# Redesigning a minibinder against ribosomal protein uS4

The target was small ribosomal subunit protein uS4 from *Lacticaseibacillus casei*.

Target sequence: MSRYTGPRWKQSRRLGLSLSGTGKELARRPYAPGDHGANNRRKISEYGQQLREKQKLRWMYGLNERQFQNLFLRAGKIKEGTHGDNFMILLETRLDNLVFRLGLASSRPQARQLVNHGHITVDGKRVDIPSYEVEPGQVIALRERSQNLAIVNEAIENTVSRPAYVTFDDTKKTGSLVRLPERGELEPEVDESLVVEYYNQKL

Starting binder: DEEIEKEKEKMKAVYEQYLKNYKEFQKEFFKENGEEENEEIEEMMEEYYEEFKEEFREHLEKEIEKLEEQ

Here is the predicted structure of the unmutated complex.
């Protein structure tokens, strides 16, 4: 499995949010009254919507299909909340993603590298697993030997804002997940129900 | 037979519109984030596009087979 080595997506804009939900619009337009083939085209359009939304979300978080599917299945085991809401929350609370959200890295790939190379601690213990799910109250920091990494300091300096569900101490370079995010705070242009539908027919 | 072939063409047109939409999404996202073009970005974008295209093509082919069996 290759490491995500693609472009560094900056925090300044939402990923893919400038694109409209054109998939639903496309699905509505192929049909004419009395067209006996309309169901066939609708099935194609509905599948296209589901697959595109799944790929779009996966692209935003920079995961391969196996990682993405495994996290989706894990979200399905959570009793409270909808499968889709829980999936969006689990995506957001990955250690590598929170390192990015805290401003310790300028991109998710850089955040993943920081974690993989053992620069990140959770509650004082080194965690080098990017997929580690951070729980509310846990403290994310740099290990002592990594406090002065230039790339981290540059990322911190360039950080304009941080999500409401985290806190960050610029002096100590430590952050915390203070609560789970609400779905409304996460990627508002993503229709996670389409992703759930995609996997319901695949799995 | 003529009706079936016309319906196949319409189904393929929907598929092709989604391929174009996905390519446009990738290009717009790249422009919006101000990233410089490089081989790593282009390779990653092509891998994602080929995954989308191949999986969607498999679905299209299954639906066409169902149409032909009617």
């Amino acid at each position: 499995m290759s490491r995500y080595t693609g472009p560094r997506w900056k925090q300044s804009r939402r990923l893919g949010l400038s694109l409209s939900g054109t998939g639903k619009e496309l699905a509505r337009r192929p049909y004419a009254p009395g067209d006996h083939g309309a169901n066939n085209r609708r099935k194609i359009s509905e599948y296209g919507q589901q697959l595109r939304e799944k790929q779009k979300l996966r692209w935003m978080y920079g995961l391969n299909e196996r990682q993405f599917q495994n996290l989706f299945l894990r979200a399905g085991k959570i009793k409270e909340g909808t499968h889709g809401d829980n999936f969006m929350i689990l995506l957001e609370t990955r250690l590598d993603n929170l390192v990015f959200r805290l401003g310790l890295a300028s991109s998710r790939p850089q955040a993943r590298q920081l974690v993989n190379h053992g620069h990140i601690t959770v509650d004082g213990k080194r965690v080098d697993i990017p997929s580690y799910e951070v729980e509310p109250g846990q403290v994310i920091a740099l290990r002592e030997r990594s406090q002065n990494l230039a790339i981290v300091n540059e990322a911190i300096e360039n950080t304009v804002s941080r999500p409401a569900y985290v806190t960050f101490d610029d002096t100590k370079k430590t952050g915390s997940l203070v609560r789970l995010p609400e779905r409304g705070e996460l990627e508002p242009e993503v229709d996670e129900s389409l992703v759930v539908e995609y996997y319901n027919q695949k799995l | 037979d003529e009706e079936i072939e016309k319906e196949k063409e319409k189904m393929k047109a929907v598929y092709e519109q989604y391929l174009k939409n996905y390519k446009e999404f990738q290009k717009e996202f790249f422009k919006e984030n101000g990233e410089e073009e490089n081989e790593e970005i282009e390779e990653m974008m092509e891998e994602y596009y080929e995954e989308f295209k191949e999986e969607f093509r498999e679905h299209l082919e299954k639906e066409i087979e169902k149409l032909e069996e009617q």

All structures and effects were computed, by comparing predicted interfaces, and none was measured.

## Step 1: lysine 10 to arginine

The first replacement evaluated was lysine 10 to arginine, in the binder's first helix, and the result was a tighter predicted binder. Both side chains lay against the target's Arg41 despite sharing its positive charge, so the local contact did not explain the gain. A shift in pose may have: binder Tyr22 gained a hydrogen bond to target Gln55 and contact with Arg52. This variant became the working design.

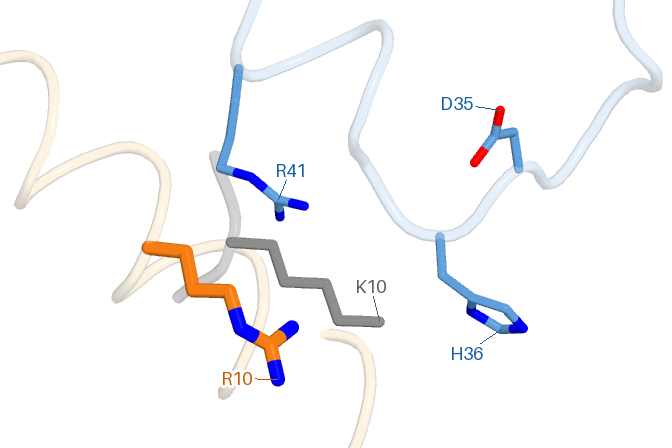
Lysine 10 (gray) to arginine (orange), with target Asp35, His36 and Arg41 in blue. Here and below, any dashes link polar atoms that lie close in one sampled model; a bond that most other predictions lack is treated as absent in the text.

## Step 2: lysine 12 to tryptophan

When lysine 12 to tryptophan was applied, modelled binding strengthened. Neither residue made lasting contact with the target from this first-helix site, which suggested an indirect effect. As the binder shifted, its Tyr18 gained a hydrogen bond to target Ser45, while its Met11 left target Asn40. Trp12 was carried forward.

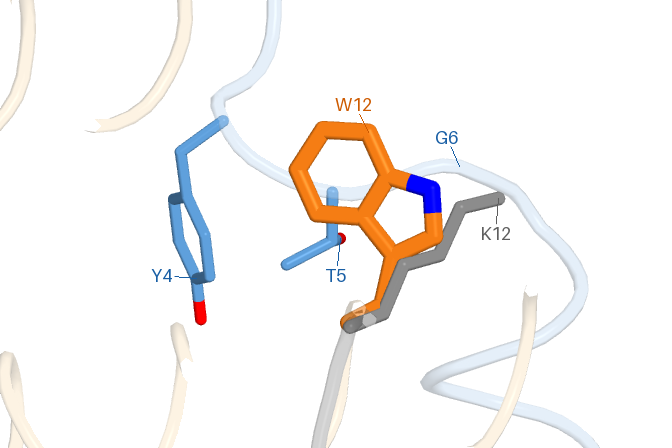
Lysine 12 to tryptophan, the old binder overlaid on the new pose, with target Tyr4, Thr5 and Gly6.

## Step 3: phenylalanine 25 to methionine, glutamate 63 to glutamine

As far as predicted binding went, phenylalanine 25 to methionine with glutamate 63 to glutamine was neutral. The flexible methionine kept the ring's contacts with target Arg52 and Lys56 and also reached Leu19. Binder position 63, in the second helix, stayed disengaged. Neither replacement was kept.

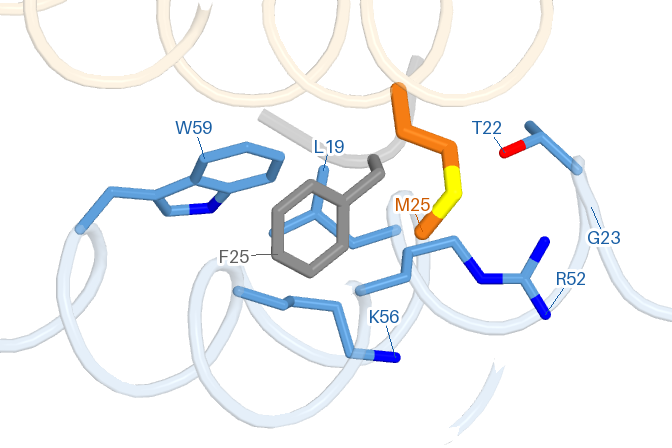
Phenylalanine 25 to methionine, with target Leu19, Arg52 and Lys56.

## Step 4: glutamate 55 to phenylalanine

In the prediction, glutamate 55 to phenylalanine seemed to hurt binding badly. From the second helix, the glutamate had formed a salt bridge with target Lys202 and a hydrogen bond with Tyr198. A phenyl ring can supply neither, a likely reason for the loss, although the variant could not be placed reliably on the target. Glu55 stayed.

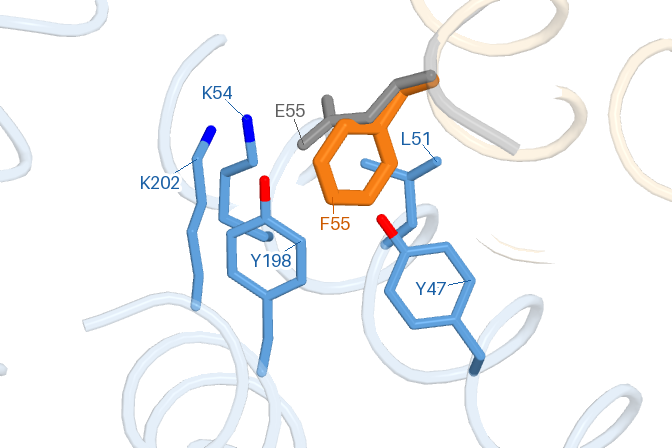
Glutamate 55 to phenylalanine, overlaid on the earlier pose, with target Tyr47, Tyr198 and Lys202.

## Step 5: glutamate 32 to histidine, glutamate 35 to leucine

Glutamate 32 to histidine and glutamate 35 to leucine were evaluated together, and the variant was predicted to bind about as tightly as the working design. Neither glutamate had engaged the target. His32 now hydrogen-bonded to target Glu189, and Leu35, in the binder's loop, leaned on target Trp59. The added contacts brought no clear advantage, and both replacements were dropped.

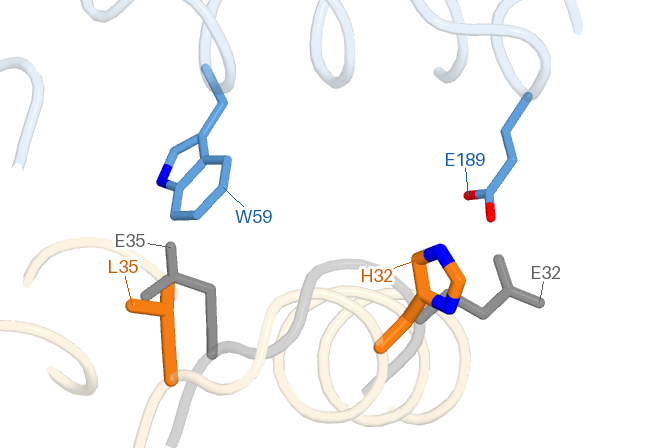
Glutamate 32 to histidine and glutamate 35 to leucine, with target Trp59 and Glu189.

## Step 6: glutamate 7 to alanine, phenylalanine 52 to histidine

With glutamate 7 to alanine and phenylalanine 52 to histidine applied, computed binding weakened sharply. Alanine gave up the salt bridge to target Arg41 and only grazed Asn40. Histidine kept the second helix's contacts with target Leu51, Arg52 and Gln55, but with a smaller, more polar ring. Binder Tyr18 also lost its hold on target Ser45. Either replacement could have been responsible, and both were discarded.

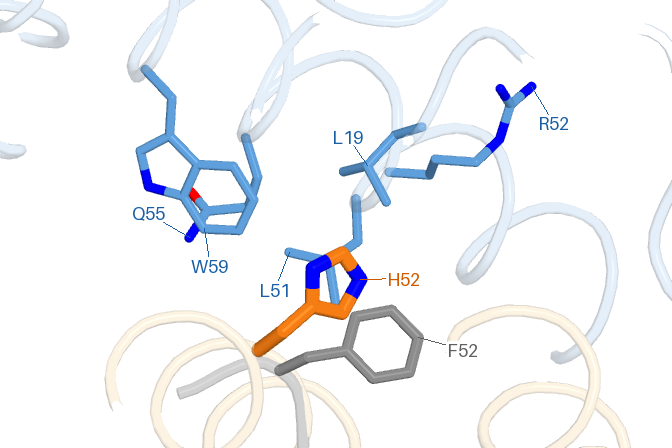
Phenylalanine 52 to histidine, the old binder overlaid on the new pose, with target Leu51, Arg52 and Gln55.

## Step 7: tyrosine 18 to phenylalanine, glutamine 26 to methionine

For predicted binding, tyrosine 18 to phenylalanine with glutamine 26 to methionine, both in the first helix, was beneficial. Without its hydroxyl, the ring lost the hydrogen bonds to target Ser45 but still rested on Ser45, Gly48, Gln49 and Arg52. Where glutamine had found no stable partner, methionine met target Gln55, Lys56 and Trp59, while binder Phe29 left Trp59. A flexible nonpolar chain plausibly suited that tryptophan, but the two effects could not be separated. Both replacements entered the working design.

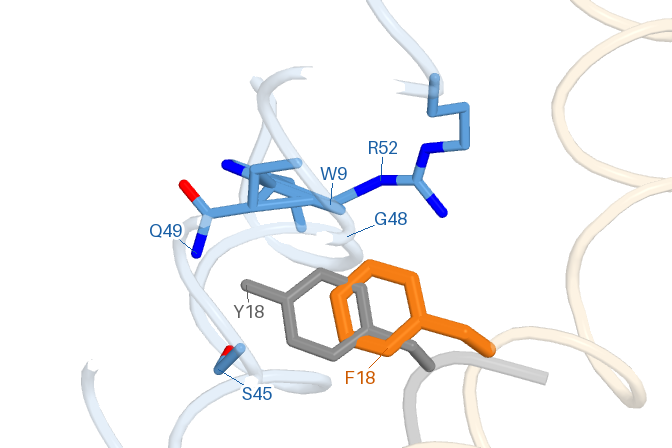
Tyrosine 18 to phenylalanine, with target Ser45, Gly48, Gln49 and Arg52.

## Step 8: alanine 13 to serine

Alanine 13 to serine seemed to leave modelled binding as it was. Neither small side chain reached the target consistently from the first helix, so the new hydroxyl apparently had little to offer. The alanine was retained.

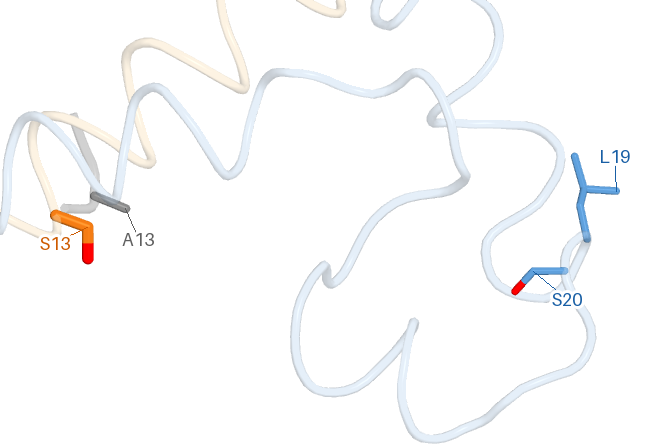
Alanine 13 to serine, with target Leu19 and Ser20.

## Step 9: glutamate 32 to leucine, methionine 44 to leucine

Next came glutamate 32 to leucine with methionine 44 to leucine, and the variant roughly matched the working design in predicted affinity. Leu32 removed a negative charge near target Glu189 without making a contact of its own. In the second helix, Leu44 sat against target Trp59 as methionine had, apparently an even exchange of nonpolar chains. Neither was adopted.

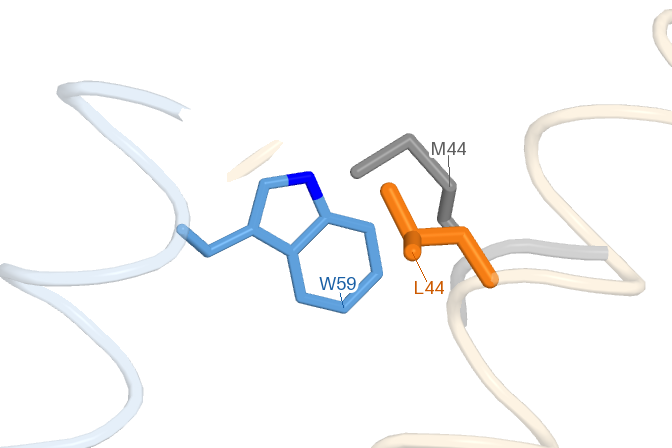
Methionine 44 to leucine, with target Trp59.

## Step 10: phenylalanine 29 to tyrosine

When phenylalanine 29 to tyrosine was applied, predicted binding persisted almost unchanged. The ring, late in the first helix, still touched target Lys56 and Met60, and it added contact with Glu189 and a hydrogen bond to Glu187. That bond may only have repaid the cost of taking polar groups out of water. Phe29 remained.

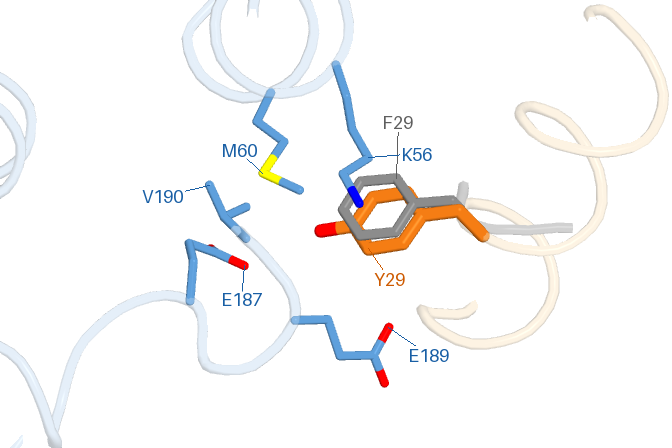
Phenylalanine 29 to tyrosine, with target Lys56, Met60, Glu187 and Glu189.

## Step 11: glutamate 3 to arginine, glutamate 32 to serine

In terms of computed binding, glutamate 3 to arginine with glutamate 32 to serine was neutral. Position 3, near the binder's amino terminus, stayed off the interface with either charge. Ser32 merely brushed target Glu189, again suggesting that the glutamate's repulsion there had cost little. The working design was unchanged.

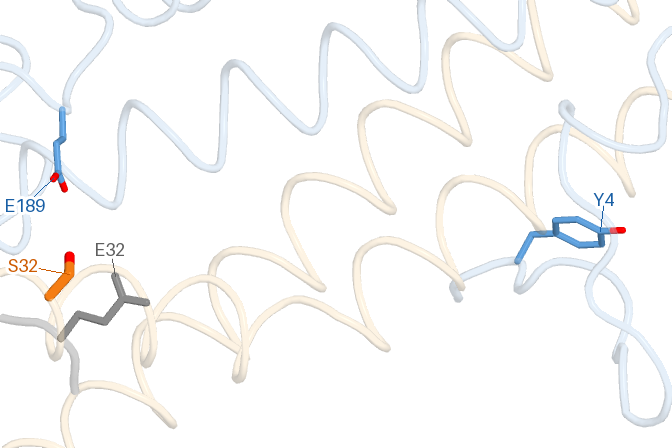
Glutamate 32 to serine, with target Tyr4 and Glu189.

## Step 12: valine 14 to methionine, asparagine 21 to threonine

Valine 14 to methionine with asparagine 21 to threonine looked binding-neutral in the prediction. Though longer, methionine covered the same target residues as valine: Arg41, Ile44 and Ser45. Further along the first helix, threonine skimmed target Arg52, where asparagine had held no regular contact. Both were set aside.

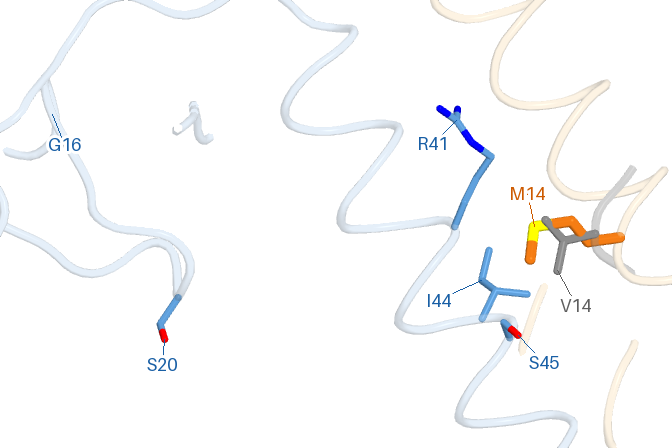
Valine 14 to methionine, with target Arg41, Ile44 and Ser45.

## Step 13: arginine 10 to leucine, phenylalanine 25 to leucine

This step evaluated arginine 10 to leucine with phenylalanine 25 to leucine, and expected binding was about as tight as before. Leu10 kept the contact with target Arg41 without the like charge, while Leu25 scarcely reached target Arg52, on which the ring had rested. The effects may have been small or may have cancelled. Neither replacement was carried forward.

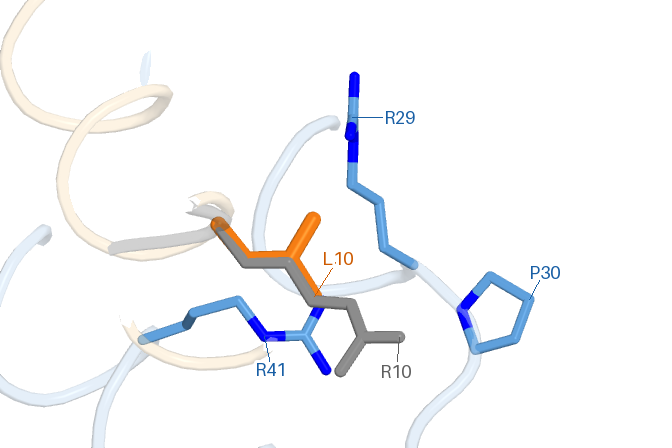
Arginine 10 to leucine, the old binder overlaid on the new pose, with target Arg29, Pro30 and Arg41.

## Step 14: glutamate 51 to lysine

When glutamate 51 to lysine was applied, predicted binding weakened greatly. This second-helix glutamate had formed salt bridges with target Lys54 and Arg58, despite the nearby Glu65. Reversing its charge probably turned those attractions into repulsion, though the variant yielded no dependable pose to inspect. Glu51 was kept.

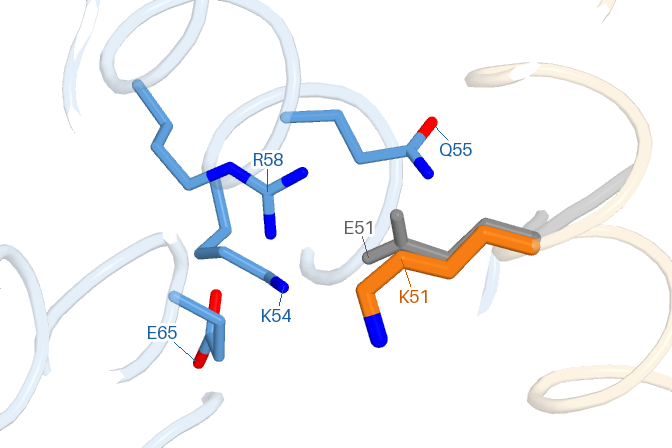
Glutamate 51 to lysine, overlaid on the earlier pose, with target Lys54, Arg58 and Glu65.

## Step 15: arginine 10 to lysine, glutamate 28 to proline

As far as modelled binding went, arginine 10 to lysine with glutamate 28 to proline was neutral. Lysine met target Arg41 much as arginine had, and binder position 28 remained outside the interface. Proline usually strains a helix, and nearby contacts did rearrange: target Trp59 lost binder Met26 and Met45 but gained a backbone hydrogen bond with binder Phe29. The pair was not adopted.

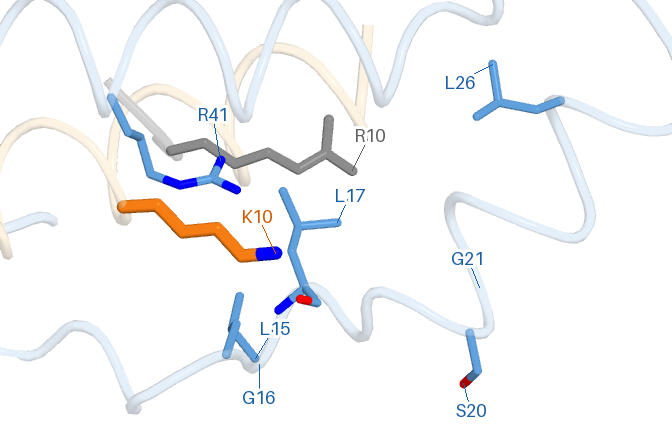
Arginine 10 to lysine, with target Leu17, Leu26 and Arg41.

## Step 16: tyrosine 48 to phenylalanine, glutamate 55 to phenylalanine

Tyrosine 48 to phenylalanine with glutamate 55 to phenylalanine appeared to damage predicted binding severely. Binder Tyr48 had lain against target Gln55, Arg58 and Trp59, with hydrogen bonds to Gln55 and Arg58. The binder now took a different pose, with Phe48 on target Leu51 and Arg52, and Phe55 on target Ile44 and Tyr47. Both sites lost their polar bonds. Since Phe55 alone had been very harmful in step 4, the cost of Phe48 remained unknown. Both were rejected.

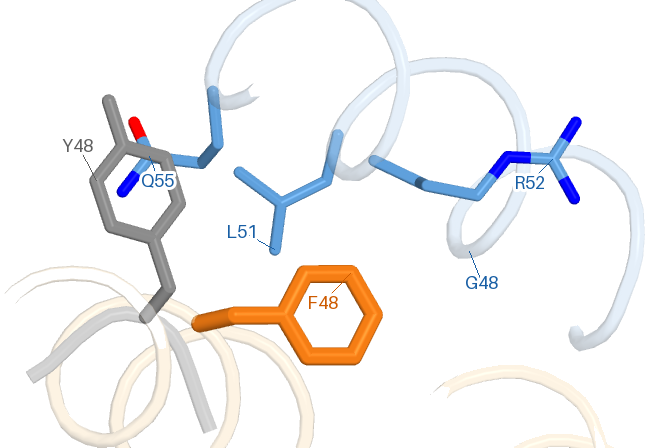
Tyrosine 48 to phenylalanine, the old binder overlaid on the new pose, with target Leu51, Arg52 and Gln55.

## Step 17: glutamate 3 to phenylalanine

Glutamate 3 to phenylalanine gave a binder predicted to be about as tight as the working design. Like the charged residues before it, the ring found no lasting target partner at the start of the first helix. Glu3 stayed.

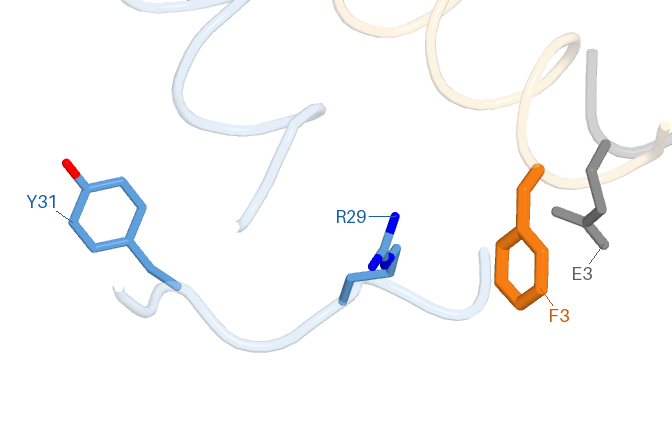
Glutamate 3 to phenylalanine, with target Arg29 and Tyr31.

## Step 18: tyrosine 22 to proline, glutamate 32 to glutamine

Once tyrosine 22 to proline and glutamate 32 to glutamine were applied, computed binding fell steeply, and the binder's placement became uncertain. Tyr22 had rested on target Arg52 and hydrogen-bonded to Gln55. Proline removed that side chain and could have kinked the middle of the first helix. It was the likelier cause, given the earlier tolerance at position 32, but was not tested alone. Neither replacement was kept.

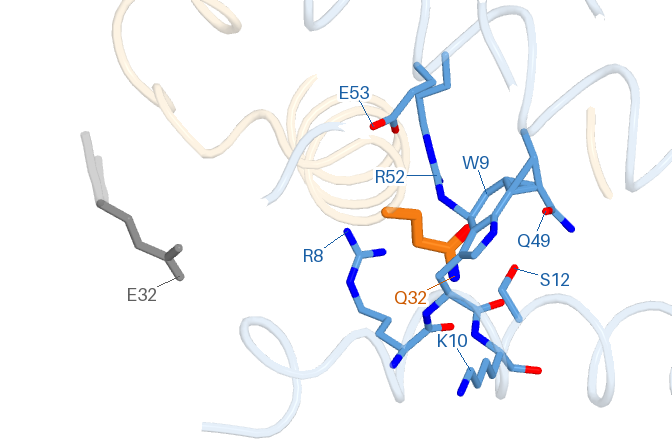
Glutamate 32 to glutamine, overlaid on the earlier pose, with target Trp9, Gln49 and Arg52.

## The final design

The best design came from step 7 and was predicted to bind far better than the start. It carried lysine 10 to arginine, lysine 12 to tryptophan, tyrosine 18 to phenylalanine and glutamine 26 to methionine.

Final binder: DEEIEKEKERMWAVYEQFLKNYKEFMKEFFKENGEEENEEIEEMMEEYYEEFKEEFREHLEKEIEKLEEQ

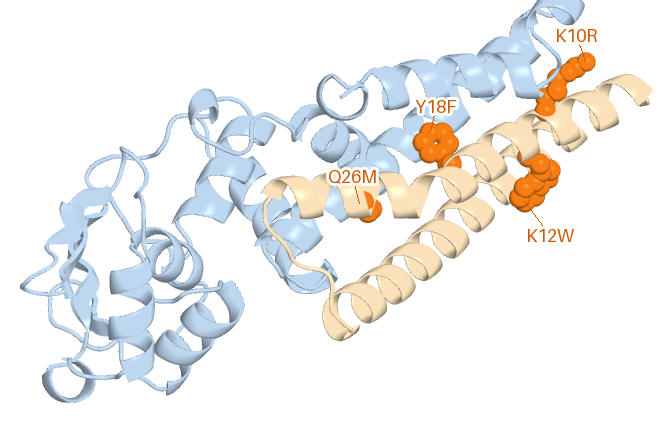
The final complex, with the target pale blue, the binder pale orange and the changed side chains as orange spheres.

## What this target wants from a binder

The predictions favored acidic side chains on the binder's second helix: Glu51 facing target Lys54 and Arg58, and Glu55 facing target Tyr47, Tyr198 and Lys202. Binder Glu7, opposite target Arg41, may also have mattered.

They also favored aromatic and nonpolar side chains along the target's helical stretch from Ile44 to Met60. Binder Phe18, Phe52 and Phe56 supplied rings, Tyr22 and Tyr48 combined rings with hydrogen bonds, and Met26, Met44 and Met45 gathered around target Trp59. Binder Arg10 and Trp12 each helped when introduced, perhaps indirectly, though position 10 later accepted leucine or lysine in paired replacements.

Variants at binder positions 3, 13, 29, 32 and 35 gained nothing clear. The predictions argued against a positive charge at 51 and a nonpolar ring at 55 and, from paired replacements only, against proline at 22 or combining alanine at 7 with histidine at 52.